Reading the interface of a minibinder against a Thermomonas protein

An aspartate sitting beside a patch of methionine, leucine and valine was the most distinctive residue of this site, placing a negative charge next to an oily surface. The target was a homeodomain-like domain-containing protein from Thermomonas, and the binder was a 67-residue, three-helix minibinder. All structures and outcomes here were computed, not measured.

Target sequence: MSQVIRELLDAGVTAEQVERLVTEMGGLSVYLPRQYDPARSAVCRDLTEVAGEQAARTLVQHYAGCRIVIPLGQAFMRERLRARIARMRAAGHSVPQIARTLRVHVRQVQRLLRETQDVVA

Starting binder: MDAYEEMSPLQRRLFKRYWLPMARSPEGEAELREQAEAIEEAGDDSPWARRFVALFFAAADYLRRHQ

The two are predicted to dock like this:
Amino acid sequence: MSQVIRELLDAGVTAEQVERLVTEMGGLSVYLPRQYDPARSAVCRDLTEVAGEQAARTLVQHYAGCRIVIPLGQAFMRERLRARIARMRAAGHSVPQIARTLRVHVRQVQRLLRETQDVVA
Amino acid sequence: MDAYEEMSPLQRRLFKRYWLPMARSPEGEAELREQAEAIEEAGDDSPWARRFVALFFAAADYLRRHQ
């Protein structure tokens, strides 16, 4: 898991907010200002709108005056998808229903369910 | 296809402020292309992987149309 993602989660940023950040801005290089100042910094405003004030403040706190790359978060996003699939499965949804609802290929739903079950083996 | 016009106001702002400047620079474009190619080589068909690749091509298309 990326250090940036870990720092955000440790600061109390929700997994949903982190998901929005990596979805909308993953892979981008952004400059963090020396202070959280949404009145003067478009980066602060954009980060706040995408992932919330706490996320923007945390990034500024850790990376003041630095340019960073927002993580793609592939491992984090895979775990998020696995959790959604598991919740829908526990609620009684079929694999095809899960695939349609989450807009994910049936093969990937089956793969992620198998990975969860492999823990038992 | 005009992917830009299908974006939300927030997505358009992020696209113009961050994606386009990165895609416009040779170093930034090379980094984005490398990531897009790695996604395709791995066969990663996840929604987030598809979105990244779609944005890479949308930026290239936008720059071609709006030089």

That aspartate, target Asp46, formed salt bridges with Arg13 and Arg17 and a hydrogen bond with Tyr18, all on the binder's first helix. Each trial made swaps in the template, meaning the best design so far.

In trial 1, the L10E+Q11R+L14P+P47H variant was predicted to be a far weaker binder than the template. Binder Leu10 had rested on target Glu49 and Val50, and binder Leu14 on target Met25, Asp46 and Val50. The variant could not be placed reliably. Proline may have disrupted the first helix, and the new glutamate may have repelled target Glu49.

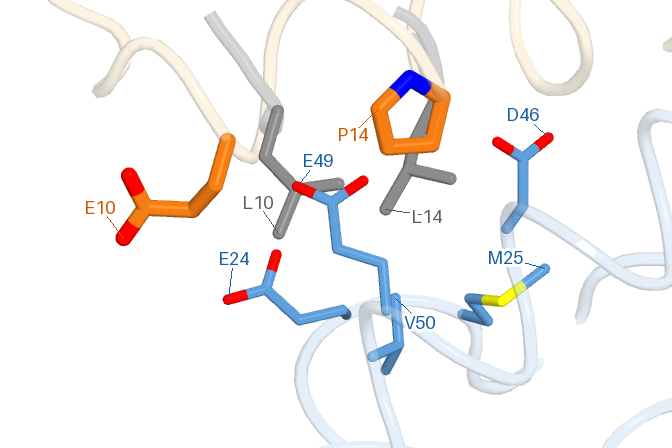
L14P and L10E overlaid on the template's pose, with old side chains gray, new ones orange, and target residues including Met25, Asp46 and Glu49 blue. Each close-up shows one of several predicted models, with close polar atoms joined by dashes; only those that persist from model to model count as bonds in the text.

In trial 2, L10A+F52L was a setback for predicted binding. Binder Ala10 lost target Val50 and only grazed Glu49. On the third helix, binder Leu52 scarcely reached target Leu72, where phenylalanine had packed. Both smaller side chains probably left hydrophobic surface uncovered.

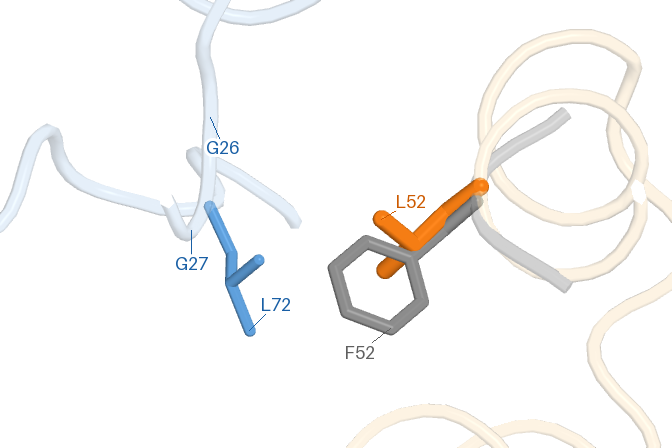
F52L beside target Gly26, Gly27 and Leu72.

Against the template, the L14N+S46Q variant of trial 3 ranked far lower for predicted binding. No dependable pose emerged. Binder Ser46, in a loop, had only brushed target Gln108, so the likelier cause was putting polar asparagine where leucine had met target Met25 and Val50.

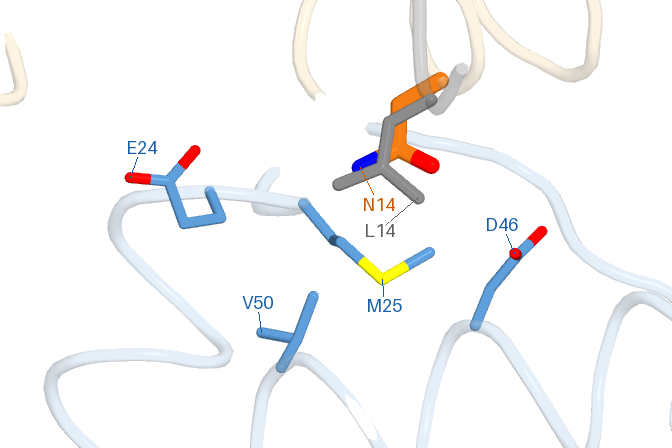
L14N among target Glu24, Met25, Asp46 and Val50.

In trial 4, L10I+R51M rendered the binder less potent in the prediction. Binder Ile10 kept target Glu49 but lost Val50, as alanine had, suggesting that leucine's shape mattered. Binder Met51 still lay against target Thr23, without arginine's hydrogen bond to that backbone or its salt bridge to target Glu24. The two effects could not be separated.

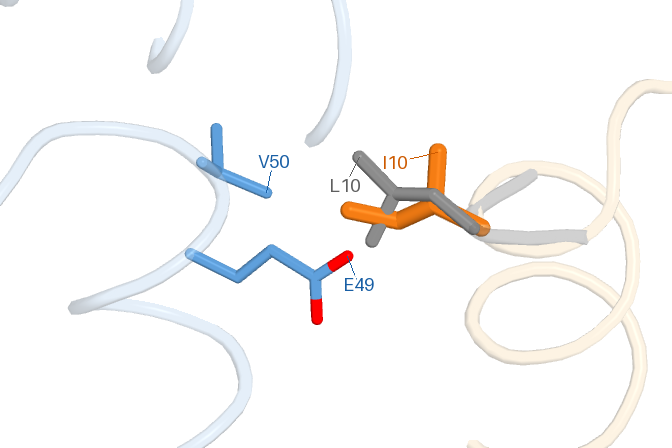
L10I beside target Glu49 and Val50.

The W48M+R51L variant of trial 5 was modelled as a weaker binder. Binder Trp48, on the third helix, had covered target Met77, Arg78 and Leu81, whereas methionine settled on target Thr23 and Leu72. Binder Leu51 hardly met Thr23, and contacts shifted along the first helix too. Losing the broad tryptophan ring was a plausible cause.

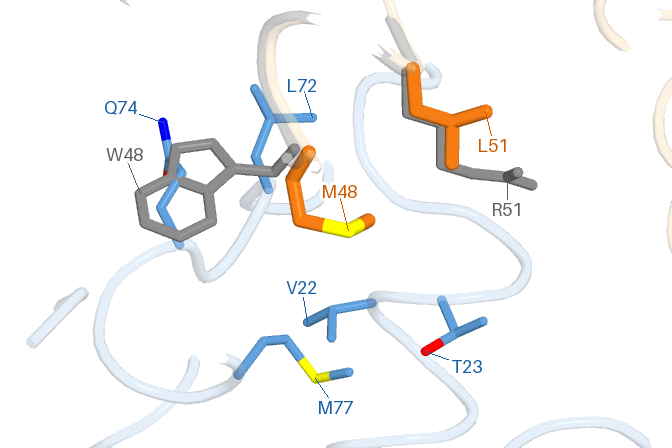
W48M and R51L near target Thr23, Leu72 and Met77, with the old binder overlaid on the new pose.

Introduced in trial 6, R17M+Y18L was a large setback for computed binding. Binder Tyr18 had nestled against target Met25, Leu28, Val30 and Val43 while sharing target Asp46 with binder Arg17. Neither replacement side chain could form a hydrogen bond or salt bridge with that aspartate, which may explain why no credible pose was found.

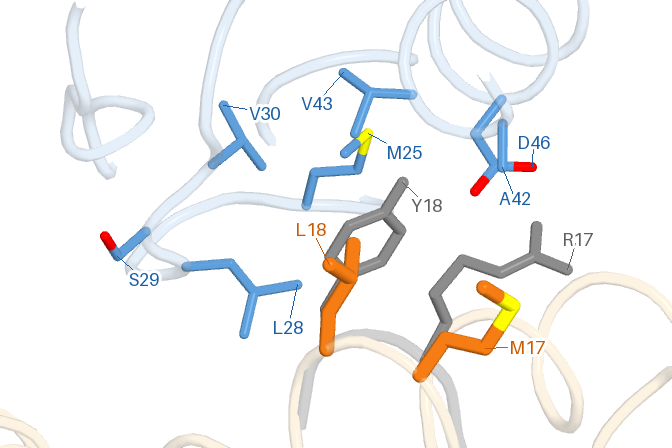
Y18L and R17M near target Met25, Leu28, Val43 and Asp46.

In trial 7, Y18L+M22Q+D44H+W48K ranked far below the template for predicted binding. The complex was again too uncertain to read. Along with both aromatic rings, the swaps removed binder Met22, which had leaned on target Leu28, and binder Asp44, which had hydrogen-bonded to target Gln74. No single loss could be blamed.

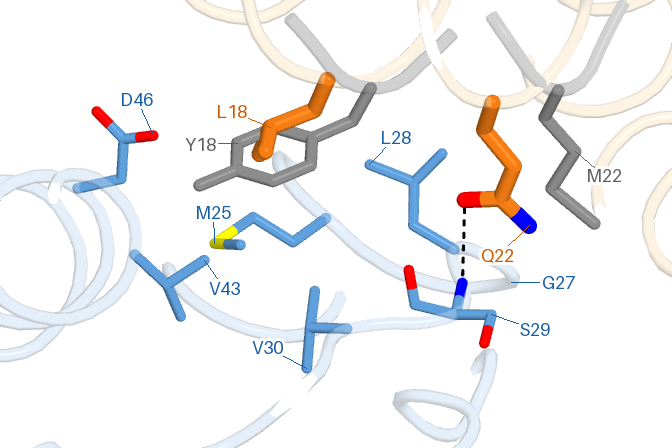
Y18L and M22Q near target Leu28, Ser29, Val30 and Asp46.

In trial 8, E34R+R51L rendered the binder more potent in the model. Binder position 34, on the second helix, had no stable target contact before or after, and binder Leu51 gave up arginine's polar bonds to target Thr23 and Glu24. The contacts did not explain the gain, though those bonds were evidently dispensable here. This variant became the template.

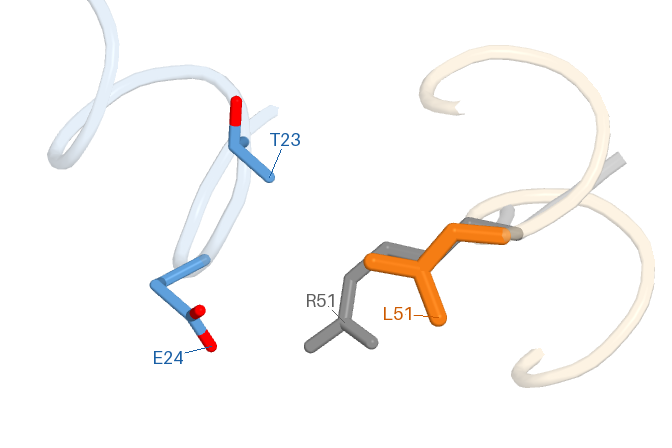
R51L beside target Thr23 and Glu24.

The A3T+K16D+Y62W+L63V variant of trial 9 was about the same as the template in predicted binding. None of these binder positions engaged the target steadily with either side chain, which probably explained the indifference. The swaps were not kept.

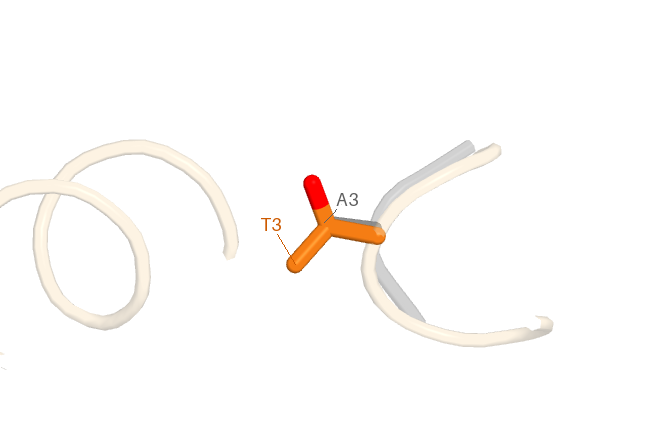
A3T, with no target residue near enough to draw.

In trial 10, D44I+S46A was an improvement for modelled binding. In the binder's loop, Asp44 had by now only skimmed target Gln74, whereas isoleucine packed against it, and Ala46 lightly met target Leu81 and Val104. Binder Asp45 gained a hydrogen bond to the backbone of target His105, while binder Pro47 moved from target Val104 to Arg103. The less polar loop seemed to seat better, and both swaps were carried forward.

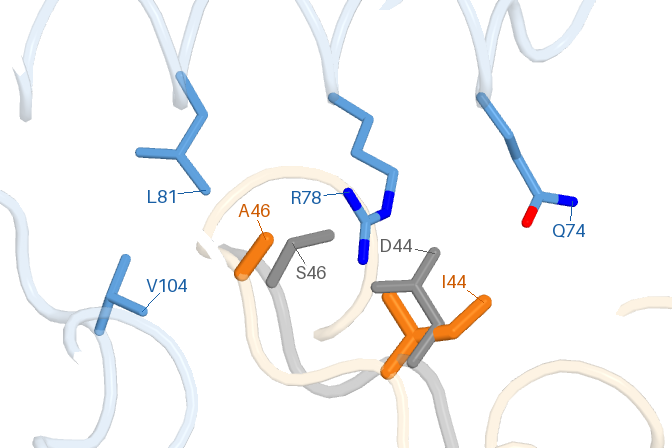
D44I and S46A near target Gln74, Arg78, Leu81 and Val104.

Benchmarked against that template, the E31L+F57H variant of trial 11 ranked higher for predicted binding. Binder Leu31 reached target Val69, a hydrophobic partner that glutamate had not engaged. Further along the second helix, binder Gln35 gained a hydrogen bond to the backbone of target Gly27, and binder Ile39 met target Leu72. Binder position 57 stayed out of contact, making leucine the likelier contributor, though it was not tested alone. Both swaps were kept.

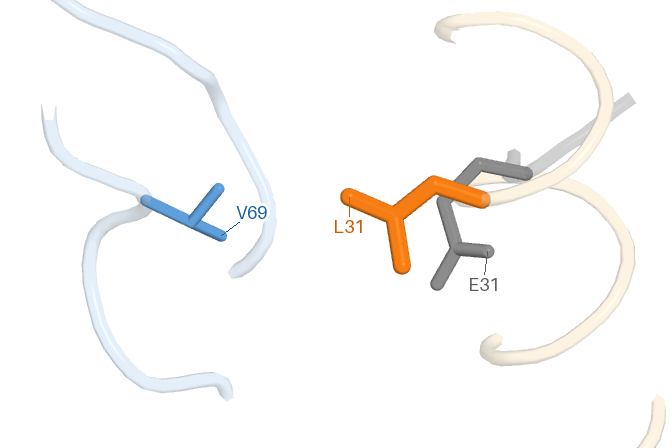
E31L beside target Val69.

In trial 12, D45F+A46W left the binder far less potent in the prediction. Binder Trp46 found new packing on target Arg78, Leu81 and Leu112, but binder Phe45 lost the hydrogen bond to target His105, and binder Leu31 came off target Val69. The added bulk may have unseated both the loop and the second helix.

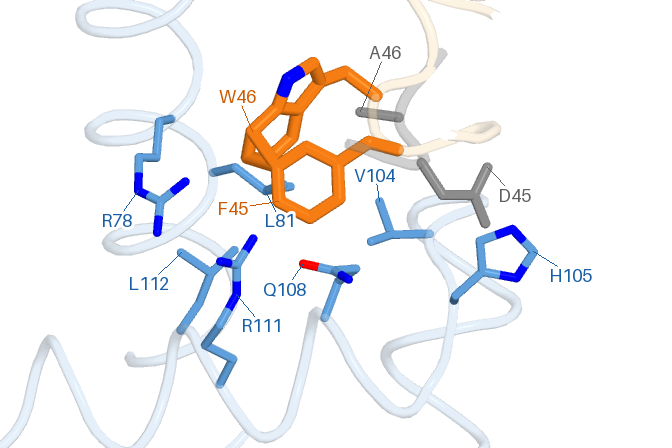
A46W and D45F near target Arg78, Leu81, His105 and Leu112.

The K16D+A36V variant of trial 13 was expected to bind about as well as the template. Neither binder position held a lasting contact before or after. Binder Phe52 picked up target Gly27 without apparent benefit, and the template stood.

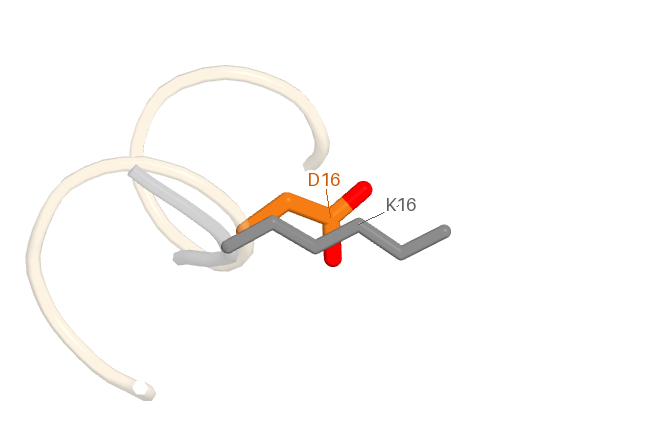
K16D, with no target residue within drawing distance.

In trial 14, D2I+S8T+L20V+F56Y improved computed binding. None of the swapped residues, old or new, touched the target consistently. Binder Gln35 added packing on target Gly27, but how the swaps helped was unclear. All were carried forward.

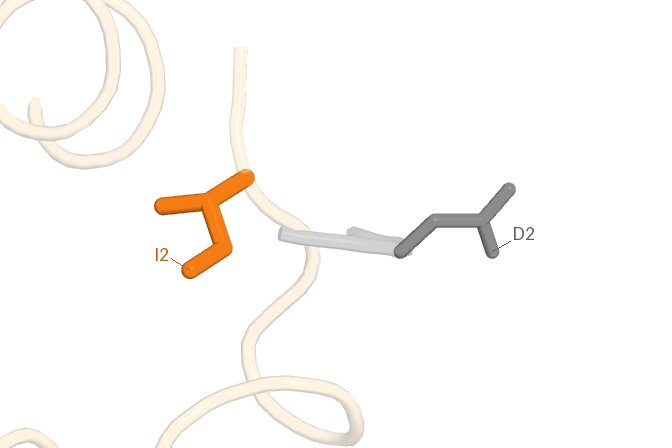
D2I, with the old binder overlaid on the new pose and no target residue close enough to show.

In trial 15, R13L+L14V+L31K+R50S ranked far lower than the template for predicted binding. Binder Leu13 forfeited the salt bridges to target Asp46 and Glu49, and the shorter binder Val14 made only glancing contacts. Binder Lys31 lost target Val69, and binder Ser50 lost arginine's hydrogen bond to the backbone of target Arg103. Losses on every helix apparently outweighed new contacts from binder Arg17 and Trp19.

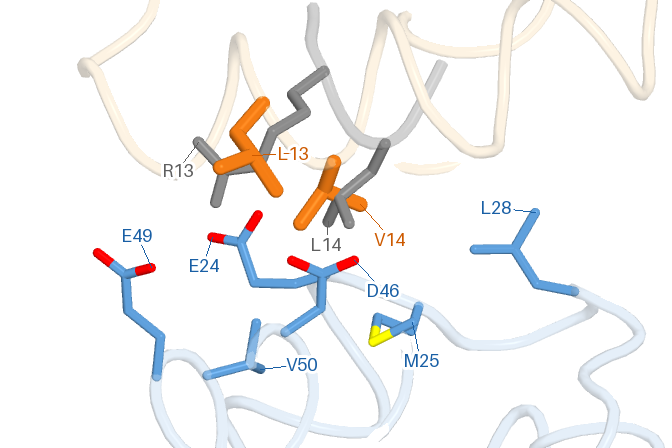
L14V and R13L near target Glu24, Met25, Asp46 and Glu49.

In trial 16, L14Y+M22R+D45E+L51I rendered the binder far less potent in the model. There was no trustworthy pose to inspect. Tyrosine may have crowded the space binder Leu14 had filled beside target Met25, while arginine brought a charge where binder Met22 had covered target Leu28.

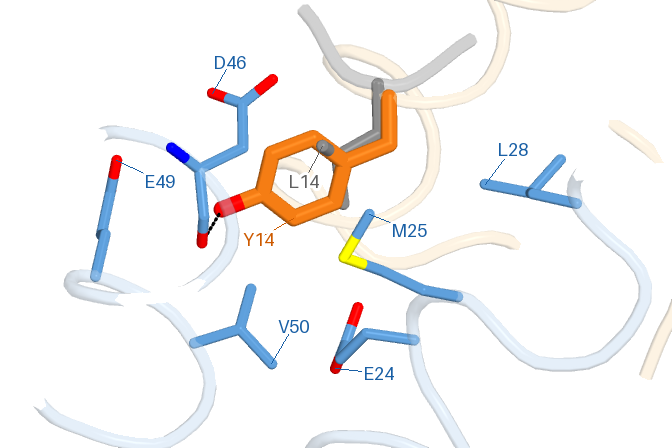
L14Y among target Glu24, Met25, Leu28 and Asp46.

The A42L+G43E+P47I+R50F variant of trial 17 was predicted to be a far weaker binder. Binder Ile47 kept proline's contact with target Arg103, but binder Phe50 lost the hydrogen bond to its backbone, as serine had. Binder positions 42 and 43 remained marginal. Replacing glycine and proline might also have reshaped the turn into the third helix.

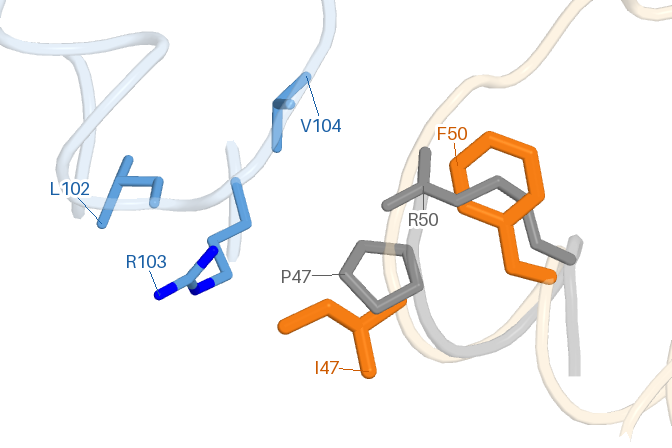
P47I and R50F beside target Leu102, Arg103 and Val104.

In trial 18, L14R+A23M+R34E+I44D was a large setback for predicted binding. Binder Arg14 and Asp44 formed salt bridges with target Glu24 and Arg78, respectively. However, packing on target Gln74 vanished, binder Leu10 left target Val50, binder Gln35 left target Gly27, and binder Arg17 came near the like charge of target Arg45. The new ion pairs seemingly could not repay those costs.

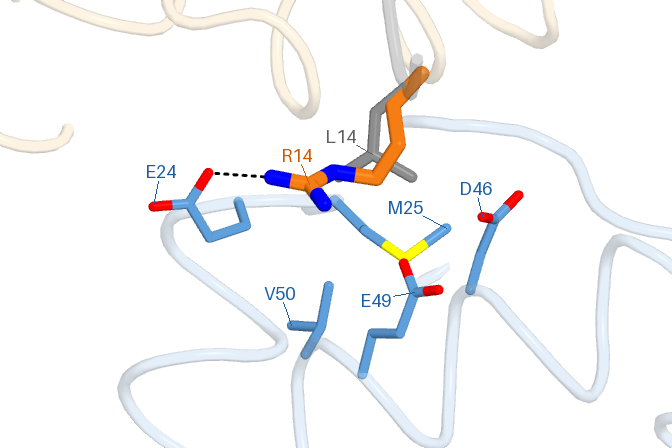
L14R among target Glu24, Met25, Asp46 and Val50.

The best design came from trial 14 and ranked far above the start for predicted binding. It carried D2I+S8T+L20V+E31L+E34R+D44I+S46A+R51L+F56Y+F57H, and its interface was modelled with confidence.

Final binder: MIAYEEMTPLQRRLFKRYWVPMARSPEGEALLRRQAEAIEEAGIDAPWARLFVALYHAAADYLRRHQ

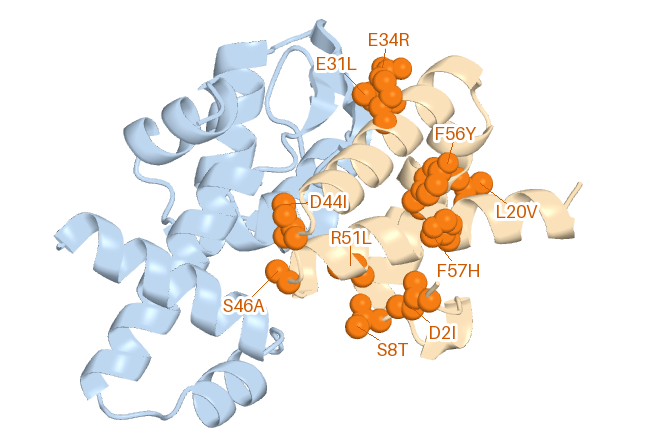
The final complex, with the target pale blue, the binder pale orange, and side chains changed from the start as orange spheres.

The predictions favored a binder whose first helix answered both the charge and the oily surface around target Asp46: Arg13 and Arg17 for salt bridges, Tyr18 for packing and a hydrogen bond, and Leu10, Leu14 and Met22 for hydrophobic cover. Beyond that core, they favored aliphatic side chains at binder positions 31 and 44, aromatic rings at 48 and 52, a small residue at 46, and binder Gln35, Asp45 and Arg50 for hydrogen bonds to the target's backbone.

Because swaps came in groups, these preferences remained inferences. The changes to avoid were replacing binder Leu14 or Tyr18, putting charge on hydrophobic contacts, and trading hydrogen bonds to the target's backbone at Arg103 and His105 for bulk.